# Side-chain replacements in a minibinder against a DUF4390 protein

The target is a DUF4390 domain-containing protein from a Spirochaetaceae bacterium.

Target sequence: MRYRVVLLGIVLLVSAALWGQNQTVPRGFRAIQLGLPLEEVQQLLIEDSNFSYRGDPDVSLLPASGNRVIESGGYTFIRRAWFQFRDEALFSITLALNPDELDHYGMYTALVERYGEPLSLSPRIVVWESEQTRLTLERPLTVKYVDRAGFDELLEQGRLQESVRELSRRQFIDQF

Starting binder sequence: SISLSELGFMEALYRIFFGGEDPEEVLVELSKKIKGISREELLDLKRRMEKAKSEEERLDIADEFFKKVKERLEQ

All structures and binding effects here are computed predictions, with no experimental measurement behind them.

## 1. L7->P/F18->Y/D63->E

The mutant L7->P/F18->Y/D63->E ranks worse than the starting binder, which remains the baseline. All three binder positions keep their target partners: P7 meets E117, Y18 lies against P123 and R139, and E63 pairs with R124. However, binder Y14 loses its hydrogen bond to target R139. Proline may also strain helix 1, since it cannot donate a backbone hydrogen bond, but no single replacement can be blamed.

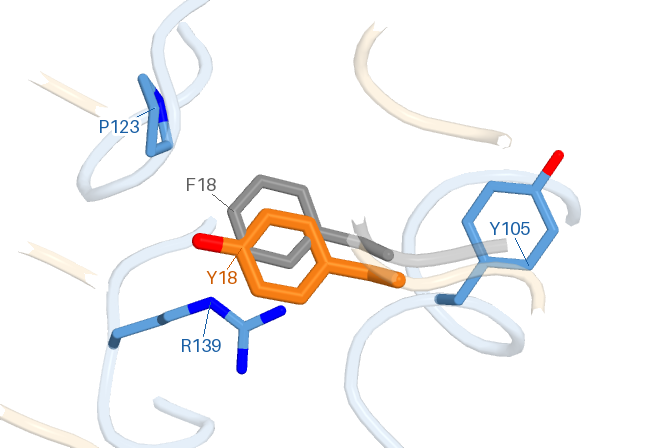
F18->Y near target Y105, P123 and R139, with the old side chain gray, the new one orange and target residues blue. In every panel, a dashed line is a polar contact in that particular model; the text counts only contacts that most of the models share.

## 2. I2->Q/L7->V/F9->Y/E11->A

I2->Q/L7->V/F9->Y/E11->A is predicted to strengthen binding and becomes the baseline. Binder E11 in helix 1 sits close to target E117, so alanine plausibly relieves repulsion between the two acids, although it only grazes target Y108 and L121. V7 reaches target P118 as well as E117, while Q2 and Y9 have no steady partner. The Y14 hydrogen bond to target R139 disappears here too, so an improvement does not require it.

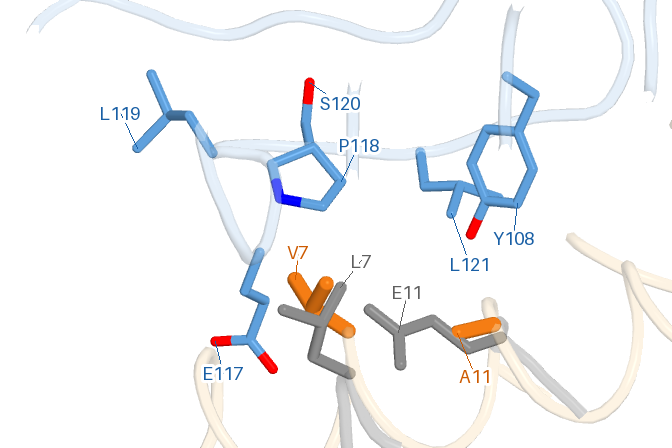
L7->V and E11->A beside target Y108, E117, P118 and L121.

## 3. S31->E/K35->P/D60->E

For S31->E/K35->P/D60->E the predicted effect is positive, and all three are carried forward. Binder positions 31 and 35 are loop residues without lasting target contact. In helix 4, E60 gives up the salt bridge that D60 makes with target R124, while binder F66 gains packing against target L121. The contacts do not settle the cause, which could include a steadier binder fold.

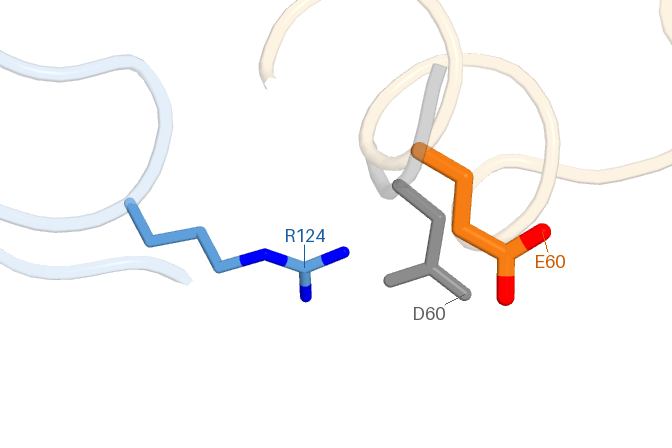
D60->E next to target R124.

## 4. M10->S/F18->L/D63->V

M10->S/F18->L/D63->V ranks far worse, and no reliable bound arrangement emerges. In the baseline, binder M10 rests on target L121, F18 on Y105, P123 and R139, and D63 pairs with R124. Shrinking two hydrophobic side chains while removing a charge probably takes away too much support at once.

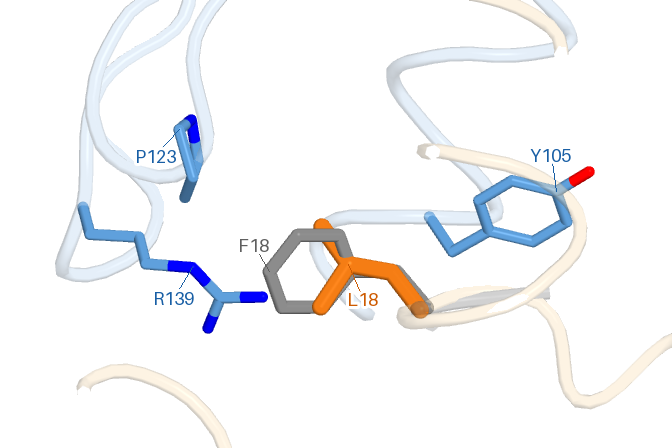
F18->L with target Y105, P123 and R139.

## 5. L4->V/F18->L/E55->F/D63->V

L4->V/F18->L/E55->F/D63->V is also expected to be a much weaker binder, with its placement on the target uncertain. Binder L4 has no regular target contact, but E55 in helix 4 forms a salt bridge with target R139, which phenylalanine cannot do. Keeping M10 does not rescue this mutant. That casts suspicion on the recurring F18->L/D63->V pair without separating its members.

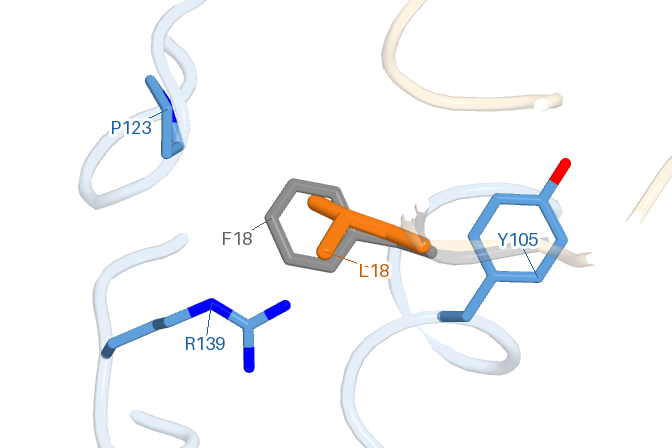
F18->L shown against target Y105, P123 and R139.

## 6. A62->V

A62->V underperforms in silico. Like alanine, valine at this helix 4 position touches target P123. Binder Y14 gains hydrogen bonds to the backbone of target S122 and P123, but F66 loses target L121. The bulkier, branched side chain may shift how the helices sit, at a cost that the new bonds do not repay.

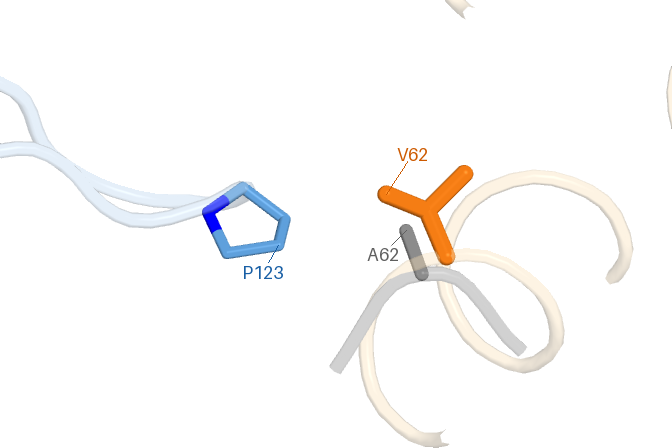
A62->V facing target P123.

## 7. A62->Q

A62->Q is predicted to weaken binding greatly. Glutamine still touches target P123, and again binder Y14 bonds to the target S122 backbone while F66 leaves L121. With both a nonpolar and a polar substitute faring worse than alanine, space is probably tight here. Pressing a polar amide against the proline ring may add to the penalty.

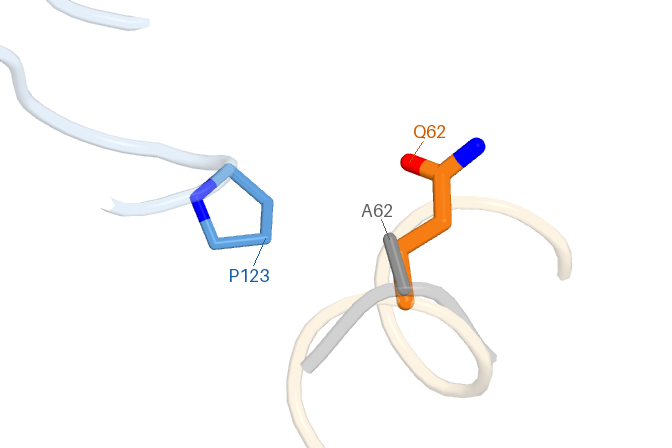
A62->Q facing target P123.

## 8. V7->I/Y14->F/P23->V/E60->D

The mutant V7->I/Y14->F/P23->V/E60->D ranks below the baseline. Binder I7 adds target P118 and S120, F14 adds S122, P123 and V126, and D60 restores the salt bridge to R124. Position 23 in helix 2 stays out of contact. Against these gains, binder F66 loses target L121 and S122. That loss or the missing tyrosine hydroxyl could matter, and new contacts evidently do not guarantee a better prediction.

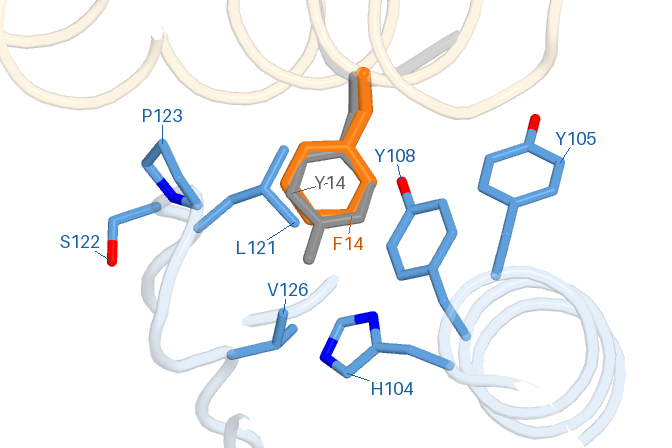
Y14->F among target H104, Y105, Y108, L121, S122, P123 and V126.

## 9. G8->A/Y14->D/D63->T

With G8->A/Y14->D/D63->T the predicted effect is strongly negative, and the complex cannot be modelled with confidence. Binder G8 only brushes target E117, whereas Y14 nestles among H104, Y105, Y108 and L121. Aspartate would put a short, charged group into this largely aromatic and hydrophobic patch. That is a likely cause, although T63 also forfeits the salt bridge to target R124.

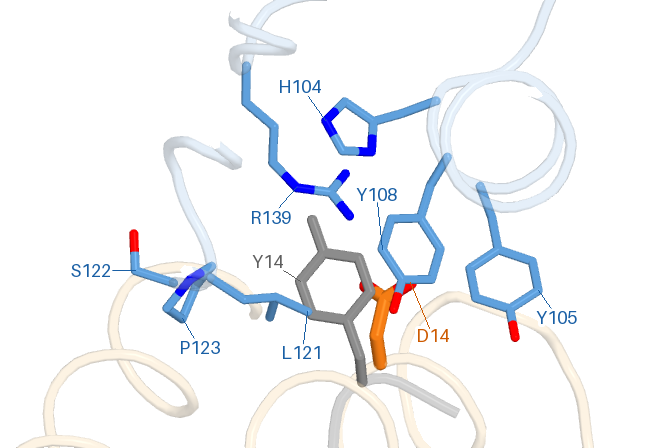
Y14->D laid onto the earlier design's pose, near target H104, Y105, Y108 and L121.

## 10. F18->K

F18->K alone ranks far worse and leaves no dependable binding pose. The binder's phenylalanine in helix 1 offers a flat, nonpolar face to target Y105, P123 and R139. Lysine lacks that face and would bring a positive charge near the arginine. This isolated replacement shows that position 18 is sensitive, probably through lost packing, charge repulsion or both.

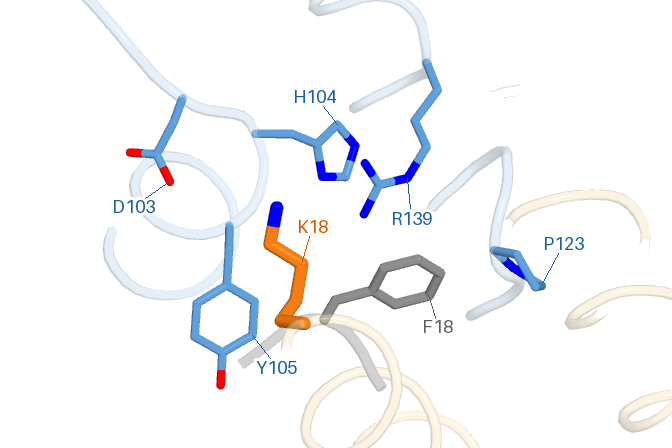
F18->K laid onto the earlier design's pose, near target Y105, P123 and R139.

## 11. E56->V

E56->V is expected to give a weaker binder. The glutamate in helix 4 forms a salt bridge with target R124, while valine makes no persistent target contact. Since the other contacts hold, the charge pair is probably useful, although valine is also a poorer helix former.

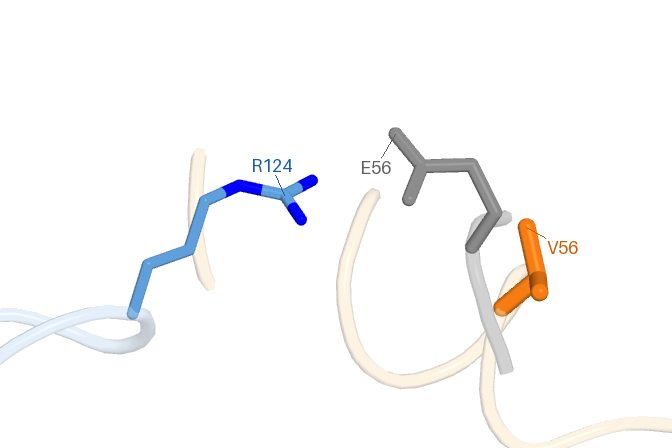
E56->V near target R124.

## 12. E60->W

E60->W underperforms the baseline in silico. Like glutamate, tryptophan makes only glancing contact with target R124, and binder F66 loses target L121. The large ring finds no useful packing, and removing an acid near the arginine may cost some attraction even without a salt bridge.

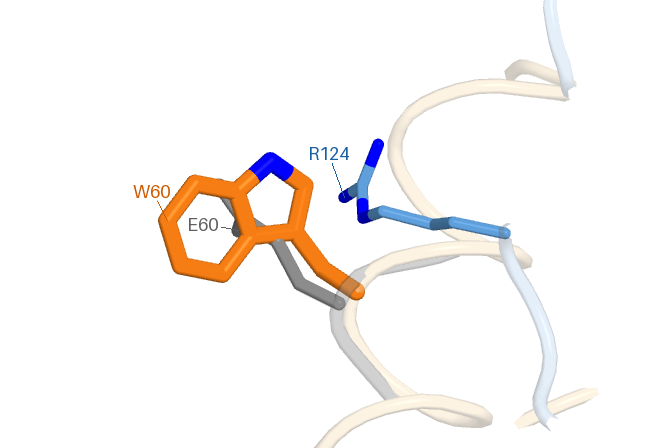
E60->W near target R124, with the old binder laid onto the new pose.

## 13. A11->T/F18->L/L59->M/D63->R

A11->T/F18->L/L59->M/D63->R is predicted to weaken binding sharply, with no trustworthy pose to inspect. In the baseline, binder A11 lightly meets target Y108 and L121, and L59 in helix 4 lies against P123, R124 and R139. Arginine at binder position 63 would turn attraction to target R124 into repulsion. Once more F18->L accompanies the loss of D63, so the effect of leucine itself stays unknown.

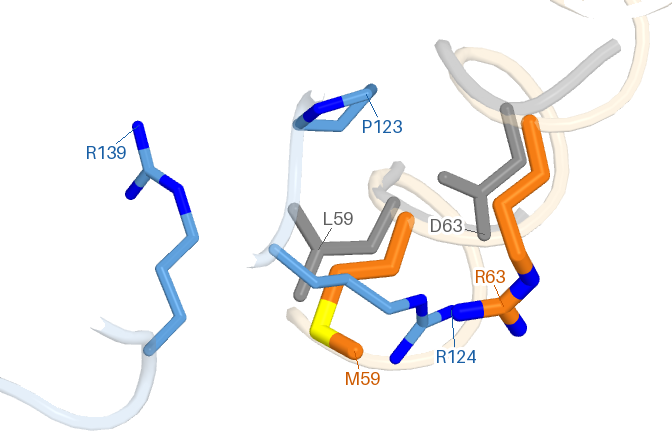
L59->M and D63->R laid onto the earlier design's pose, beside target P123, R124 and R139.

## 14. F18->W/E55->M/L59->Q/A62->E

F18->W/E55->M/L59->Q/A62->E ranks much worse. Binder W18 keeps target Y105 and R139 but misses P123, and Q59 retains only a faint touch on R124. The salt bridges from binder E55 to target R139 and from E56 to R124 both vanish. E62 places a charge against target P123, where larger residues have already fared poorly. New contacts from binder Q2 to target S120 and L121 apparently cannot offset these changes.

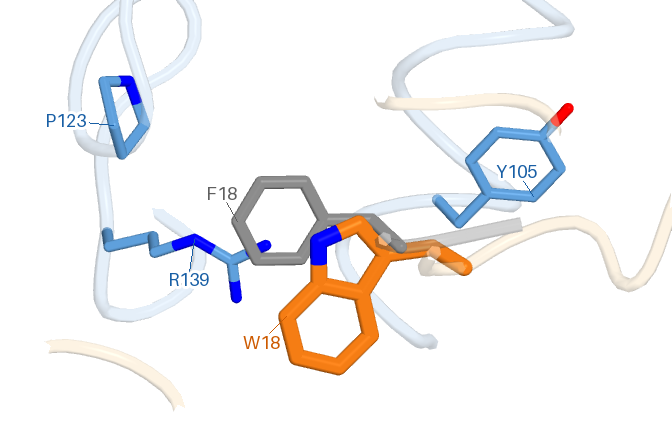
F18->W with target Y105, P123 and R139.

## 15. Y14->N/F18->Y/L59->I/F66->A

The predicted effect of Y14->N/F18->Y/L59->I/F66->A is heavily negative. Binder N14 keeps only target Y108, both Y18 and I59 lose P123, and A66 no longer reaches L121 or S122. Binder Q2 again picks up the target L121 backbone. The general loss of nonpolar packing around target L121 and P123 is the likeliest explanation.

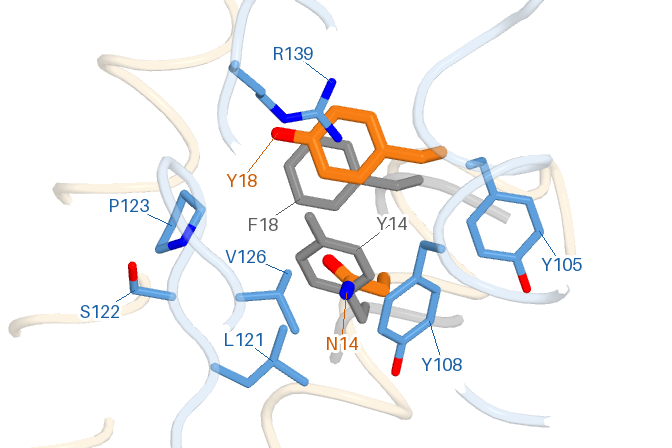
Y14->N and F18->Y among target Y105, Y108, L121, P123 and R139.

## 16. M10->L

M10->L outperforms the baseline in silico and is kept. Leucine in helix 1 rests on target L121, just as methionine does. Binder Y14 regains packing on target V126 and its hydrogen bond to R139, while binder E55 loses its salt bridge to that arginine. Leucine is less flexible than methionine and may seat the helix better, so the benefit could partly arise through Y14.

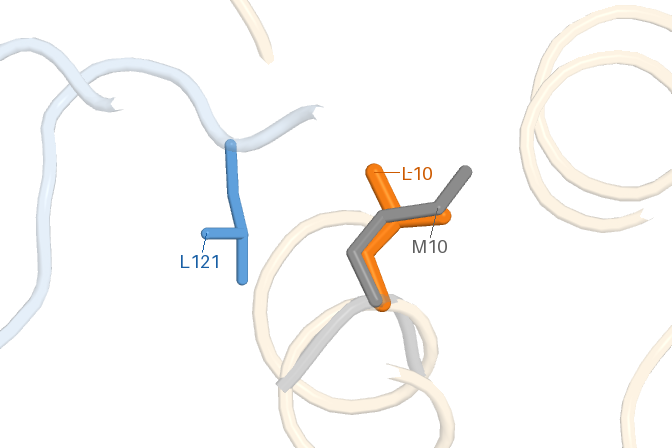
M10->L against target L121.

## The resulting binder

The best design carries I2->Q/L7->V/F9->Y/M10->L/E11->A/S31->E/K35->P/D60->E. It ranks far better than the starting binder, and its interface is predicted with confidence.

Final binder sequence: SQSLSEVGYLAALYRIFFGGEDPEEVLVELEKKIPGISREELLDLKRRMEKAKSEEERLEIADEFFKKVKERLEQ

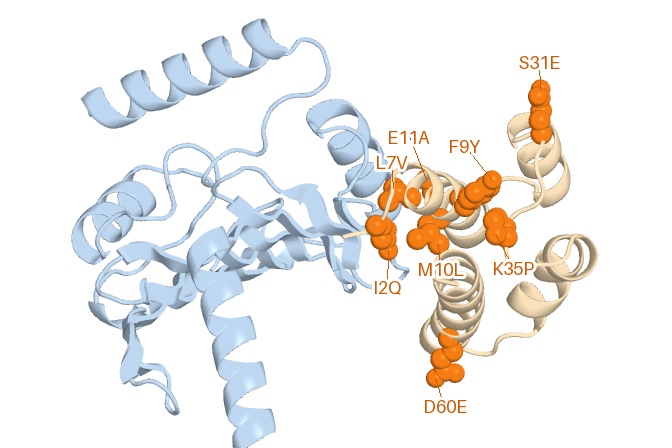
The whole final complex, with the target pale blue, the binder pale orange and side chains that differ from the start as orange spheres.

## What this target wants from a binder

The predictions favor a hydrophobic and aromatic face built from binder helices 1 and 4. In helix 1, leucine at position 10 suits target L121. Binder Y14 fits among target Y105, Y108, L121 and V126 and offers its hydroxyl to R139, while F18 covers Y105, P123 and R139. Near target E117, binder V7 and an uncharged A11 are favored, though they enter as part of a group.

In helix 4, the predictions favor a small alanine at 62 against target P123, leucine at 59 along R124 and R139, and phenylalanine at 66 over L121, S122 and P123. The binder's acidic E56 and D63 complement target R124. Single replacements support the choices at 10, 18, 56 and 62, and glutamate over tryptophan at 60. The case for 14, 59, 63 and 66 rests on contacts and combined mutants.

The predictions argue against lysine at binder position 18, larger side chains at 62 and removal of the acids facing target R124. Less directly, they disfavor small polar residues at 14 and extra contacts gained at the expense of packing around target L121 and P123.